# Redesigning a minibinder against a sigma-70 region 4 protein

The target was a protein from Oscillospiraceae that contains an RNA polymerase sigma-70 region 4 domain.

Target sequence: MTDTEFNAVKAFLSAYRYTELDLRVRRAELTRLTARKEALILEGNTDLLFHLEHAICAAKDAIRVLCTRQAEIEAAIDTVESAALREILTQHYICALDLKEIAERMHYSDRHMRRLHRKAIESVSLSAVSPFKKRGSSPRTLPLVKRI

The site combined an arginine-rich helical face, interspersed with hydrophobic and acidic side chains, with the target's C-terminal loop. The binder was a helical miniprotein of 72 residues.

Starting binder sequence: DEEEYFSDKELKKYIERFAKENGIDPDDPEGILEAVVDGVENNGESMSDREFYILAQLLALLEEIAMKKEAE

Predicted structure:
Amino acid sequence: MTDTEFNAVKAFLSAYRYTELDLRVRRAELTRLTARKEALILEGNTDLLFHLEHAICAAKDAIRVLCTRQAEIEAAIDTVESAALREILTQHYICALDLKEIAERMHYSDRHMRRLHRKAIESVSLSAVSPFKKRGSSPRTLPLVKRI
Amino acid sequence: DEEEYFSDKELKKYIERFAKENGIDPDDPEGILEAVVDGVENNGESMSDREFYILAQLLALLEEIAMKKEAE
Repeated sequence: MTDTEFNAVKAFLSAYRYTELDLRVRRAELTRLTARKEALILEGNTDLLFHLEHAICAAKDAIRVLCTRQAEIEAAIDTVESAALREILTQHYICALDLKEIAERMHYSDRHMRRLHRKAIESVSLSAVSPFKKRGSSPRTLPLVKRI
Repeated sequence: DEEEYFSDKELKKYIERFAKENGIDPDDPEGILEAVVDGVENNGESMSDREFYILAQLLALLEEIAMKKEAE
């Protein structure tokens, strides 16, 4: 495995935690938008409903994309044949435990854990890895929110 | 009107101030991220559309910083 391929797999797996944070924010956004829509309907104010519905749909789509991305990362970990190596990847990338903490739990030295972690990444099927994409929040602009 | 844009420098100043005000290590982008997300979950119903817009820019920058630091 080349250094480029290794770094691509690592970046792909590392995205899981940030995807989870993005999901929490998008779910909060959807809750706020839905509450605002219900308030506008109860008040009889329909002028902004079209733009609000579009923002709600965009938030739902972002959530779907993020959930799909998490499933892809989980599937990539599942390509690792060694149960011990899969467990290391799951604890580190999904459960967000530091490698040092995992090493202590498994009674490994820090050096041995770094070797196993590298071996685990090298064991992931490259066909299961997609190139890293920027998270779905269009962070610099939110045109629909601004129009509202 | 034109879409509001905050430079990375302006966003980094907000991030540093937020970390200081909340007793979080400003060199710990993951800790700052978690605190921002917790705040959104706890107080997001009272946030304005503008506040969410600024927040989206802050989160994207924090995530970029955290991912770059982890790759090093």

All structures were computed, and the effect of each mutant was judged from its predicted interface, with nothing measured. Every mutant was built on the current lead, initially the starting design.

## E4D/E34G/D49Y

With E4D/E34G/D49Y, the modelled interaction got much weaker. Binder Glu34 in helix 2 had formed a salt bridge with target Arg24, and Asp49 in helix 3 had paired with target Arg32 and Arg36. Glu4, in the binder's N-terminal loop, had no lasting contact. The mutant could not be placed reliably. Lost charge pairing may have contributed, as may glycine's tendency to loosen helices.

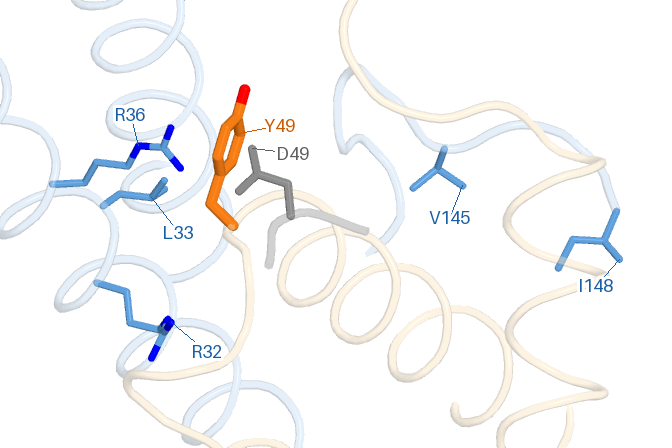
D49Y near target Arg32 and Arg36, with the old side chain gray, the new one orange and target residues blue. These views use one predicted model apiece and draw its polar contacts as dashes; only those that persist from model to model count as bonds in the text.

## Y14L/L59N/E63R

Predicted affinity rose with Y14L/L59N/E63R, which became the current lead. In helix 3, binder Glu63 had sat close to the like-charged target Asp22. Arg63 formed a salt bridge there while still lying against target Tyr18. Binder Asn59 touched target Val25, as leucine had, and position 14 in helix 1 stayed out of the interface. Turning repulsion into attraction was the likeliest explanation, although that replacement was never tested alone.

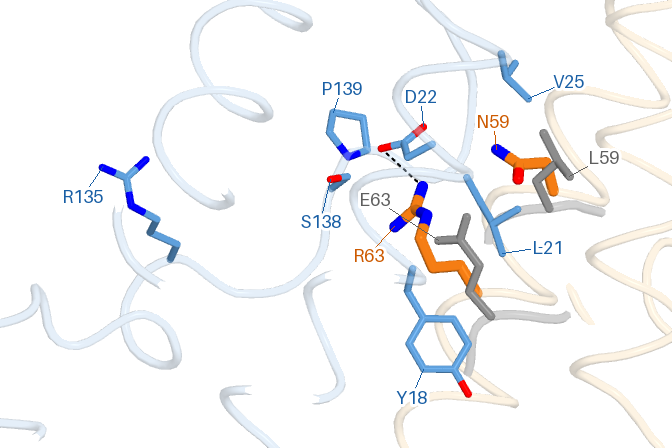
E63R and L59N with target Tyr18, Leu21, Asp22 and Val25.

## E3L/F52I

E3L/F52I was expected to reduce affinity sharply. Binder Phe52 in helix 3 had covered target Ala28, Glu29 and Arg32, whereas the smaller isoleucine reached only Glu29. Binder Glu3 had rested on target Lys146 and Arg147, but leucine made only glancing contacts. The whole binder shifted, suggesting that one or both positions had helped to seat it.

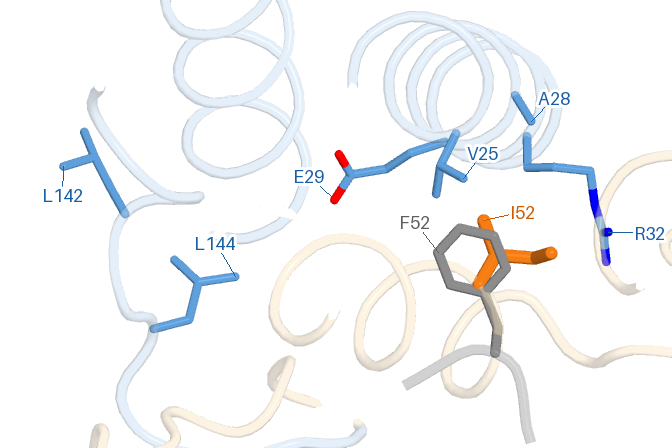
F52I with target Ala28, Glu29 and Arg32.

## E3Y/D49G/Y53F

The E3Y/D49G/Y53F mutant was predicted to be severely damaging. Glycine removed the binder carboxylate that paired with target Arg32 and Arg36. Binder Tyr53, lying against target Leu144, lost its hydroxyl, and position 3 lost its charge beside target Lys146 and Arg147. No dependable binding orientation emerged, and the three effects could not be separated.

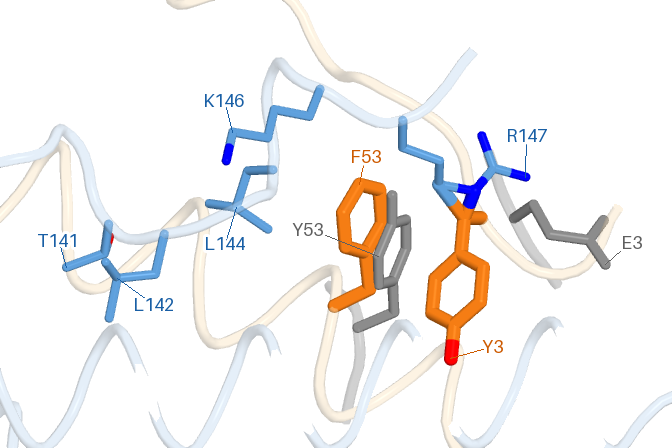
E3Y and Y53F with target Leu144, Lys146 and Arg147.

## E41H

E41H alone made predicted affinity fall steeply. Binder Glu41 in helix 2 had lain along target Arg24 and formed a salt bridge with it. Histidine, with a ring and no negative charge, left the binder's position uncertain. This pointed to the charge pair as an anchor.

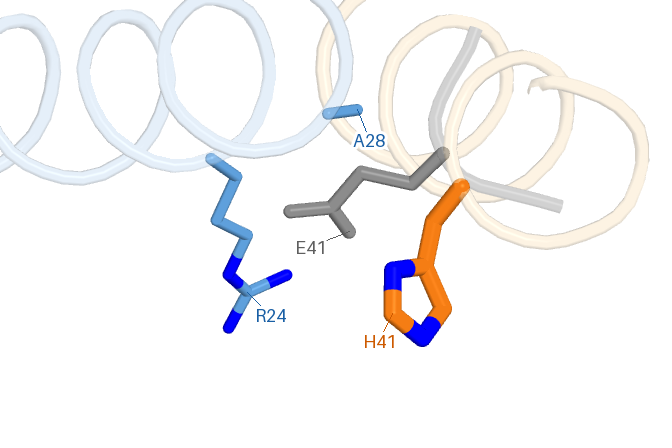
E41H with target Arg24 and Ala28.

## E72Q

E72Q was predicted to be advantageous and was carried forward. Neither residue at the binder's C-terminus held a stable contact with the target, and binder Glu3 lost its packing against target Lys146. The contacts did not explain the gain.

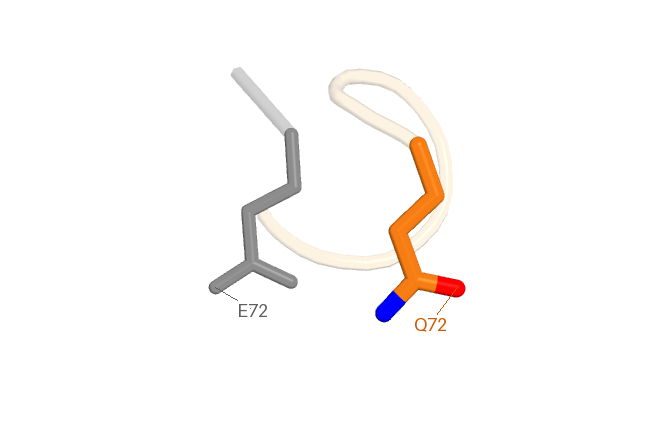
E72Q, with no target residue near enough to be drawn.

## E41Q

After E41Q, the modelled interaction became far weaker. Glutamine closely matches glutamate in size and can still form hydrogen bonds, but it cannot make a salt bridge with target Arg24. Again no convincing complex formed. Together with the histidine mutant, this suggested that binder position 41 needed the negative charge itself.

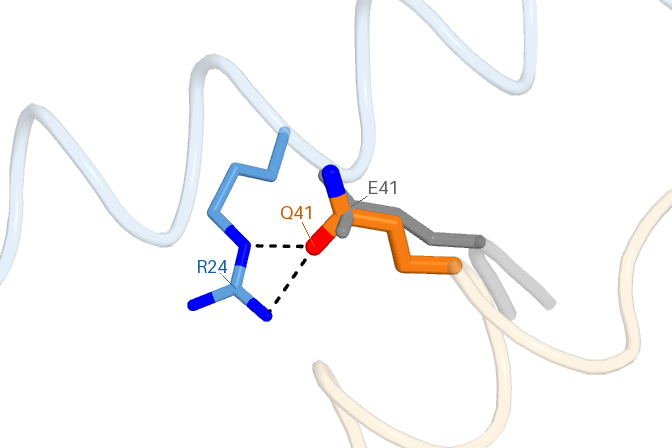
E41Q with target Arg24.

## D1S/L33Q/M67I

D1S/L33Q/M67I was expected to enhance affinity and became the current lead. In helix 2, binder Gln33 retained leucine's contact with target Leu21 and hydrogen-bonded to the backbone of target Tyr18. In helix 3, binder Ile67 reached target Ala15 as well as Tyr18. Position 1 still only brushed target Lys146. Binder Asn59 also gained a hydrogen bond to the backbone of target Leu21, while binder Asp38 lost its salt bridge to target Arg24. The new bonds and packing may have outweighed the losses.

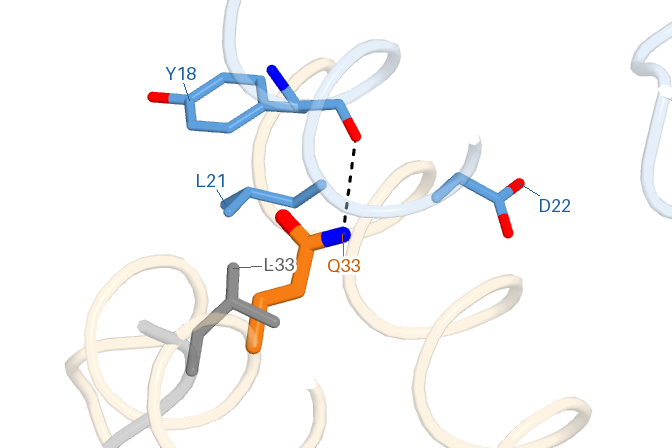
L33Q with target Tyr18, Leu21 and Asp22.

## E4A/E30R/V37M

Predicted affinity dropped sharply with E4A/E30R/V37M. Binder Glu30 in helix 2 had paired with target Arg17, so arginine probably introduced repulsion. Binder Val37 had fitted against target Leu21 and Arg24, where a longer methionine might have been crowded. Position 4 had no stable contact to lose. The mutant's placement was too uncertain to check either idea.

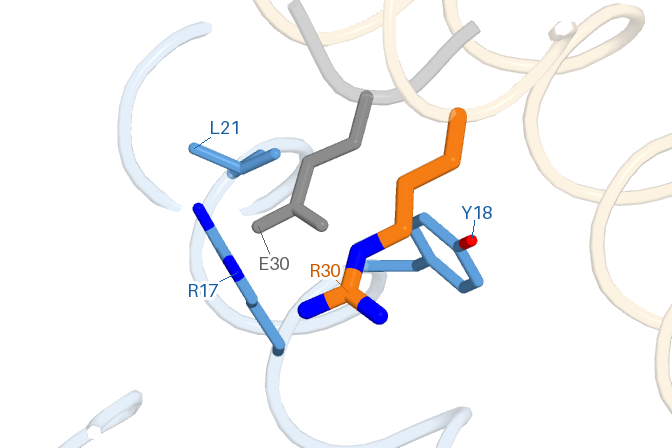
E30R with target Arg17, Tyr18 and Leu21.

## S1R/E70D/Q72V

S1R/E70D/Q72V greatly weakened the modelled interaction. Binder Glu70, late in helix 3, had lain against target Ala11, Ser14 and Tyr18. The shorter aspartate kept a hydrogen bond to Tyr18 but lost that packing. Binder position 72 lost its backbone hydrogen bond to target Asn7, and Arg1 found no steady partner. The bonds from binder Gln33 and Asn59 to the target backbone also disappeared, so the disturbance seemed to spread beyond the termini.

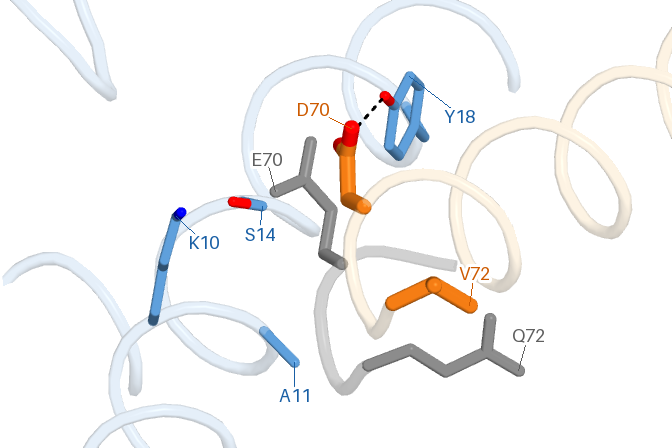
E70D and Q72V with target Lys10, Ala11, Ser14 and Tyr18.

## D38L/D49L

D38L/D49L was predicted to be strongly damaging. Binder position 49 exchanged its salt bridges with target Arg32 and Arg36 for contact with target Leu33. In helix 2, binder Asp38 had only grazed target Arg24, and leucine made no lasting contact. Removing two negative charges opposite a basic surface probably cost more than the new packing returned.

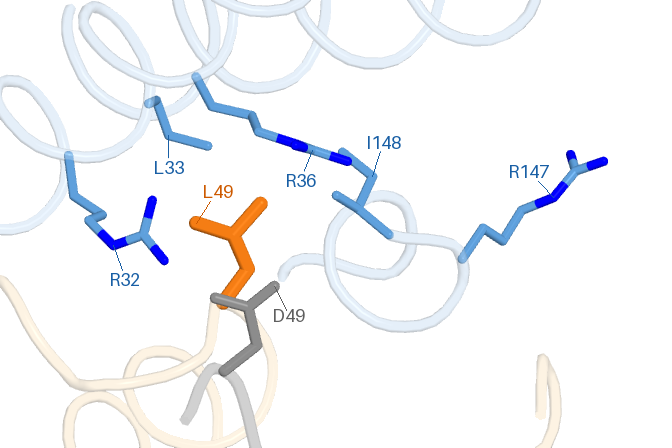
D49L with target Arg32, Leu33 and Arg36.

## V37I/E41A

With V37I/E41A, predicted affinity fell far below that of the current lead. Alanine removed the binder's Glu41 salt bridge to target Arg24, while isoleucine added bulk beside target Leu21 and Arg24. No reliable complex resulted. Given the earlier mutants at position 41, the lost charge could have sufficed, so little could be concluded about Ile37.

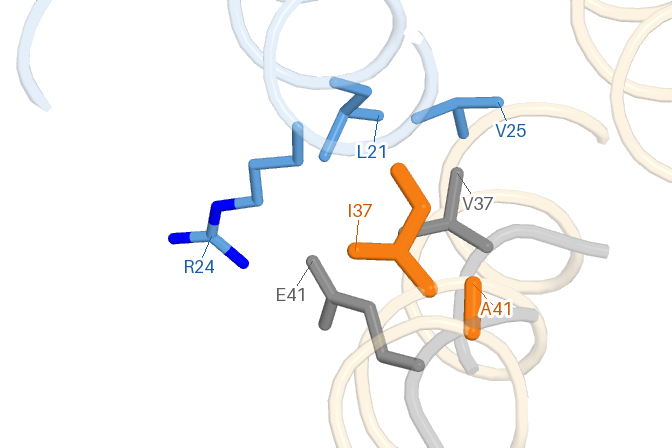
V37I and E41A with target Leu21, Arg24 and Val25.

## E4K/Q33I/F52L

E4K/Q33I/F52L was expected to reduce affinity substantially. Isoleucine could not supply the side-chain hydrogen bond from binder Gln33 to target Tyr18. Leucine offered less surface than Phe52 to target Ala28, Glu29 and Arg32, and Lys4 reversed a charge in the binder's loop. The mutant had no well-defined binding mode, leaving each of these a possible cause.

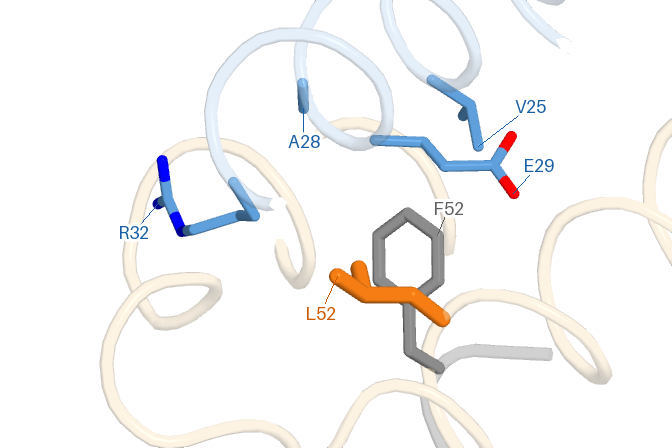
F52L with target Val25, Ala28, Glu29 and Arg32.

## D49L/F52I

The modelled interaction got stronger with D49L/F52I, and both replacements were kept. Binder Leu49 gave up aspartate's salt bridges but nestled among target Arg32, Leu33, Arg36 and Ile148. Such packing is possible because arginine has a long hydrocarbon stem. Binder Ile52 still touched target Glu29 and Arg32. The binder's N-terminal loop also engaged the target's tail, with binder Glu2 and Glu4 making backbone-to-backbone hydrogen bonds to target Lys146 and Leu144, respectively.

Each replacement had previously appeared in a much poorer mutant, with a different partner. Sitting about one helical turn apart, they may have fitted best together, although those earlier partners could also have caused the losses.

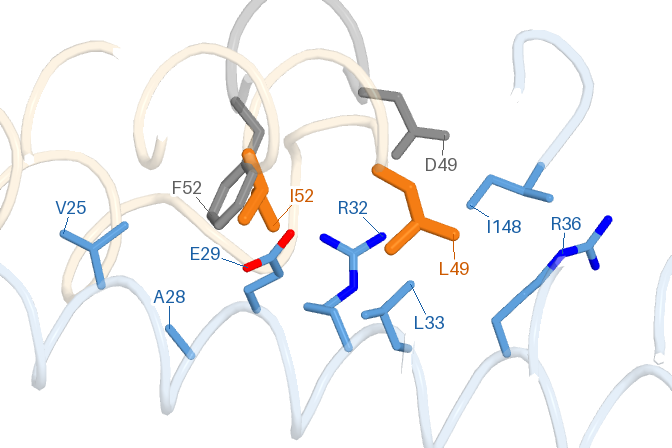
D49L and F52I with target Glu29, Arg32, Leu33, Arg36 and Ile148.

## G44W/M47Q/A56M

For G44W/M47Q/A56M, predicted affinity plunged. Binder Gly44 in helix 2 and Met47 in the following loop had both hydrogen-bonded to target Arg32 through their backbones, while binder Ala56 sat against target Arg26. Large side chains at 44 and 56 may have obstructed this close approach, but the mutant could not be positioned well enough to tell.

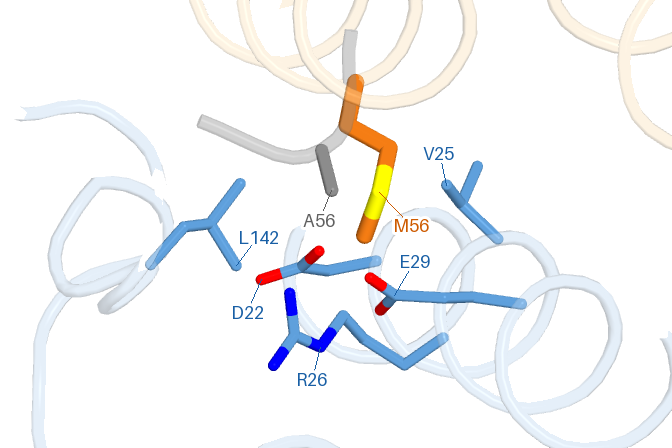
A56M with target Asp22, Val25, Arg26 and Glu29.

## D8E/I67A

D8E/I67A left the modelled interaction much weaker. Binder Asp8 in helix 1 had formed a salt bridge with target Arg140, which glutamate failed to keep despite its equal charge. Binder Ala67 only skimmed target Ala11 and Tyr18, whereas isoleucine had packed against Ala15 and Tyr18. The backbone pairing with the target's tail was lost too, so several changes probably contributed.

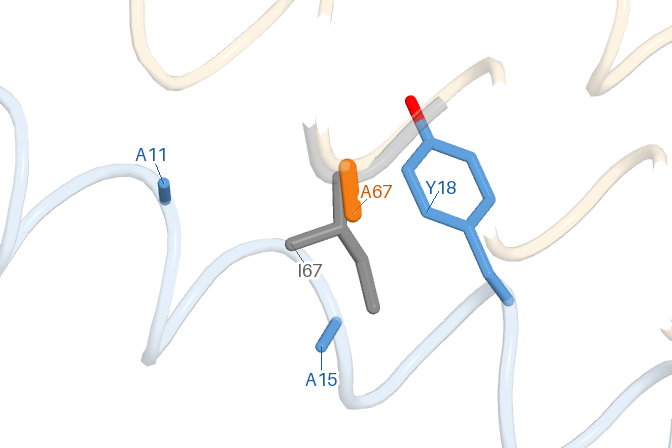
I67A with target Ala11, Ala15 and Tyr18.

## E3S/E30D

E3S/E30D was predicted to be highly damaging. Binder Glu3 had rested on target Pro143, and binder Glu30 had paired with target Arg17 while touching Tyr18. Aspartate preserved the charge but may have lacked the reach. With no trustworthy complex and a simultaneous change at position 3, that remained an inference.

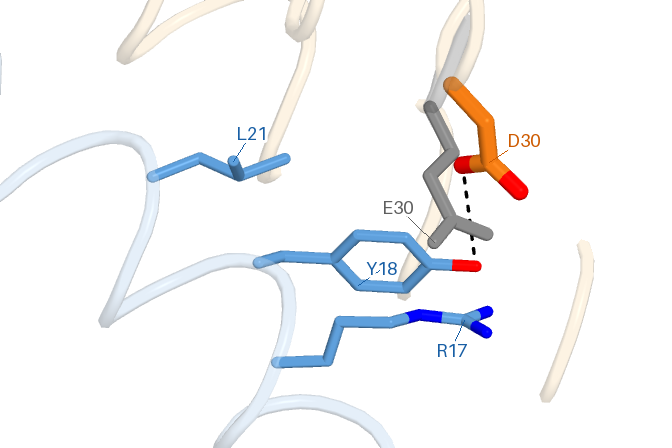
E30D with target Arg17, Tyr18 and Leu21.

## I52V/Y53S/R63F

A large fall in predicted affinity followed I52V/Y53S/R63F. Binder Tyr53 had packed against target Pro143 and Leu144 and hydrogen-bonded to the backbone of Leu142 and Leu144. Serine bonded to target Glu29 instead. Binder Phe63 touched target Ala15 and Tyr18 but could not pair with Asp22, and binder Val52 no longer reached target Arg32. The binder appeared to lose its hold on both the helical face and the tail.

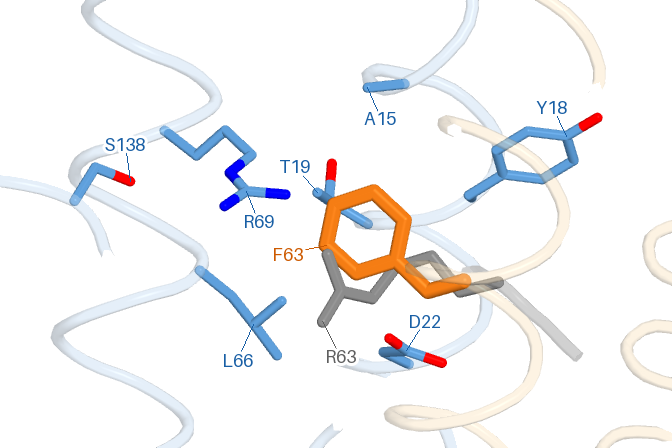
R63F with target Ala15, Tyr18, Thr19 and Asp22.

## K12R/A60S/I67M

K12R/A60S/I67M was expected to reduce affinity, though less severely. Binder Ala60 in helix 3 had touched target Arg140, whereas serine hydrogen-bonded to target Asp22 and Arg26. Binder Met67 kept isoleucine's partners, and position 12 remained outside the interface. Binder Leu49 and Arg50 lost contact with target Ile148 and Leu144, respectively, so the new hydrogen bonds may not have repaid the lost packing on the tail.

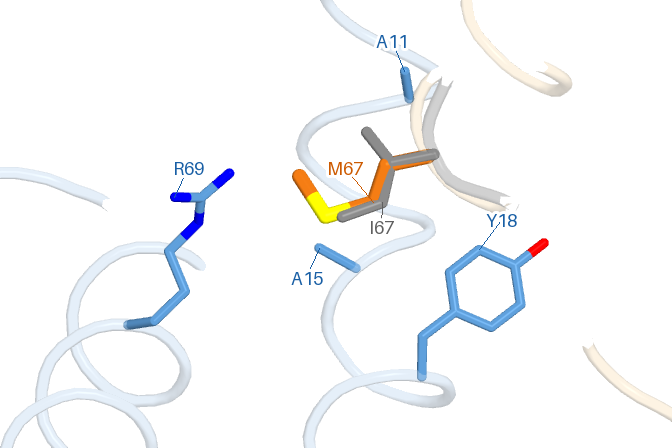
I67M with target Ala11, Ala15 and Tyr18.

## The final design

The best design was the lead obtained with D49L/F52I. It carried D1S/Y14L/L33Q/D49L/F52I/L59N/E63R/M67I/E72Q, and its confidently modelled interaction was far stronger than that of the starting design.

Final binder sequence: SEEEYFSDKELKKLIERFAKENGIDPDDPEGIQEAVVDGVENNGESMSLREIYILAQLNALLREIAIKKEAQ

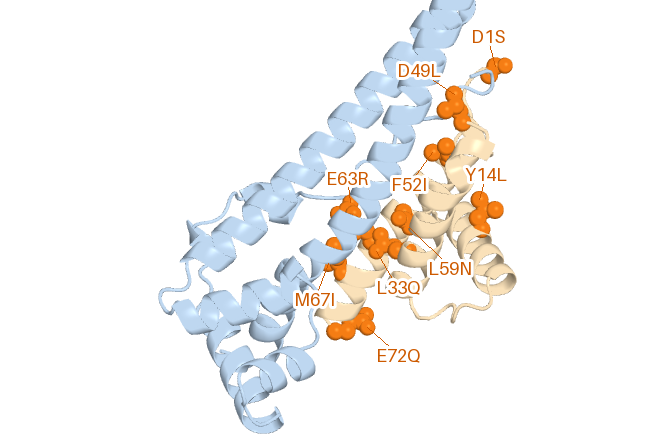
The final complex, with the target pale blue, the binder pale orange and side chains that differ from the start as orange spheres.

## What this target wants from a binder

Along helix 2, the predictions favored acidic side chains facing the target's arginines. The clearest case was binder Glu41 opposite target Arg24, where even glutamine was predicted to be very damaging. Binder Glu30 and Glu34 paired with target Arg17, Val37 provided compact packing, and the amides of binder Gln33 and, from helix 3, Asn59 bonded to the target backbone.

Elsewhere in helix 3, the favored designs placed arginine at 63 opposite target Asp22, with Ile67 and Glu70 around target Tyr18. Binder Leu49 and Ile52 were favored as a pair near target Arg32. The target's tail was held by binder Tyr53 and the backbone of positions 2 and 4, with binder Asp8 and Glu64 pairing with target Arg140.

The predictions argued against neutralizing or reversing the helix 2 acids, shortening the side chains at 30, 53, 67 and 70, adding bulk at 44 and 56, and sacrificing contact with the tail. Apart from position 41, these preferences came from combined replacements or from the modelled contacts alone, so they were less certain for any one residue.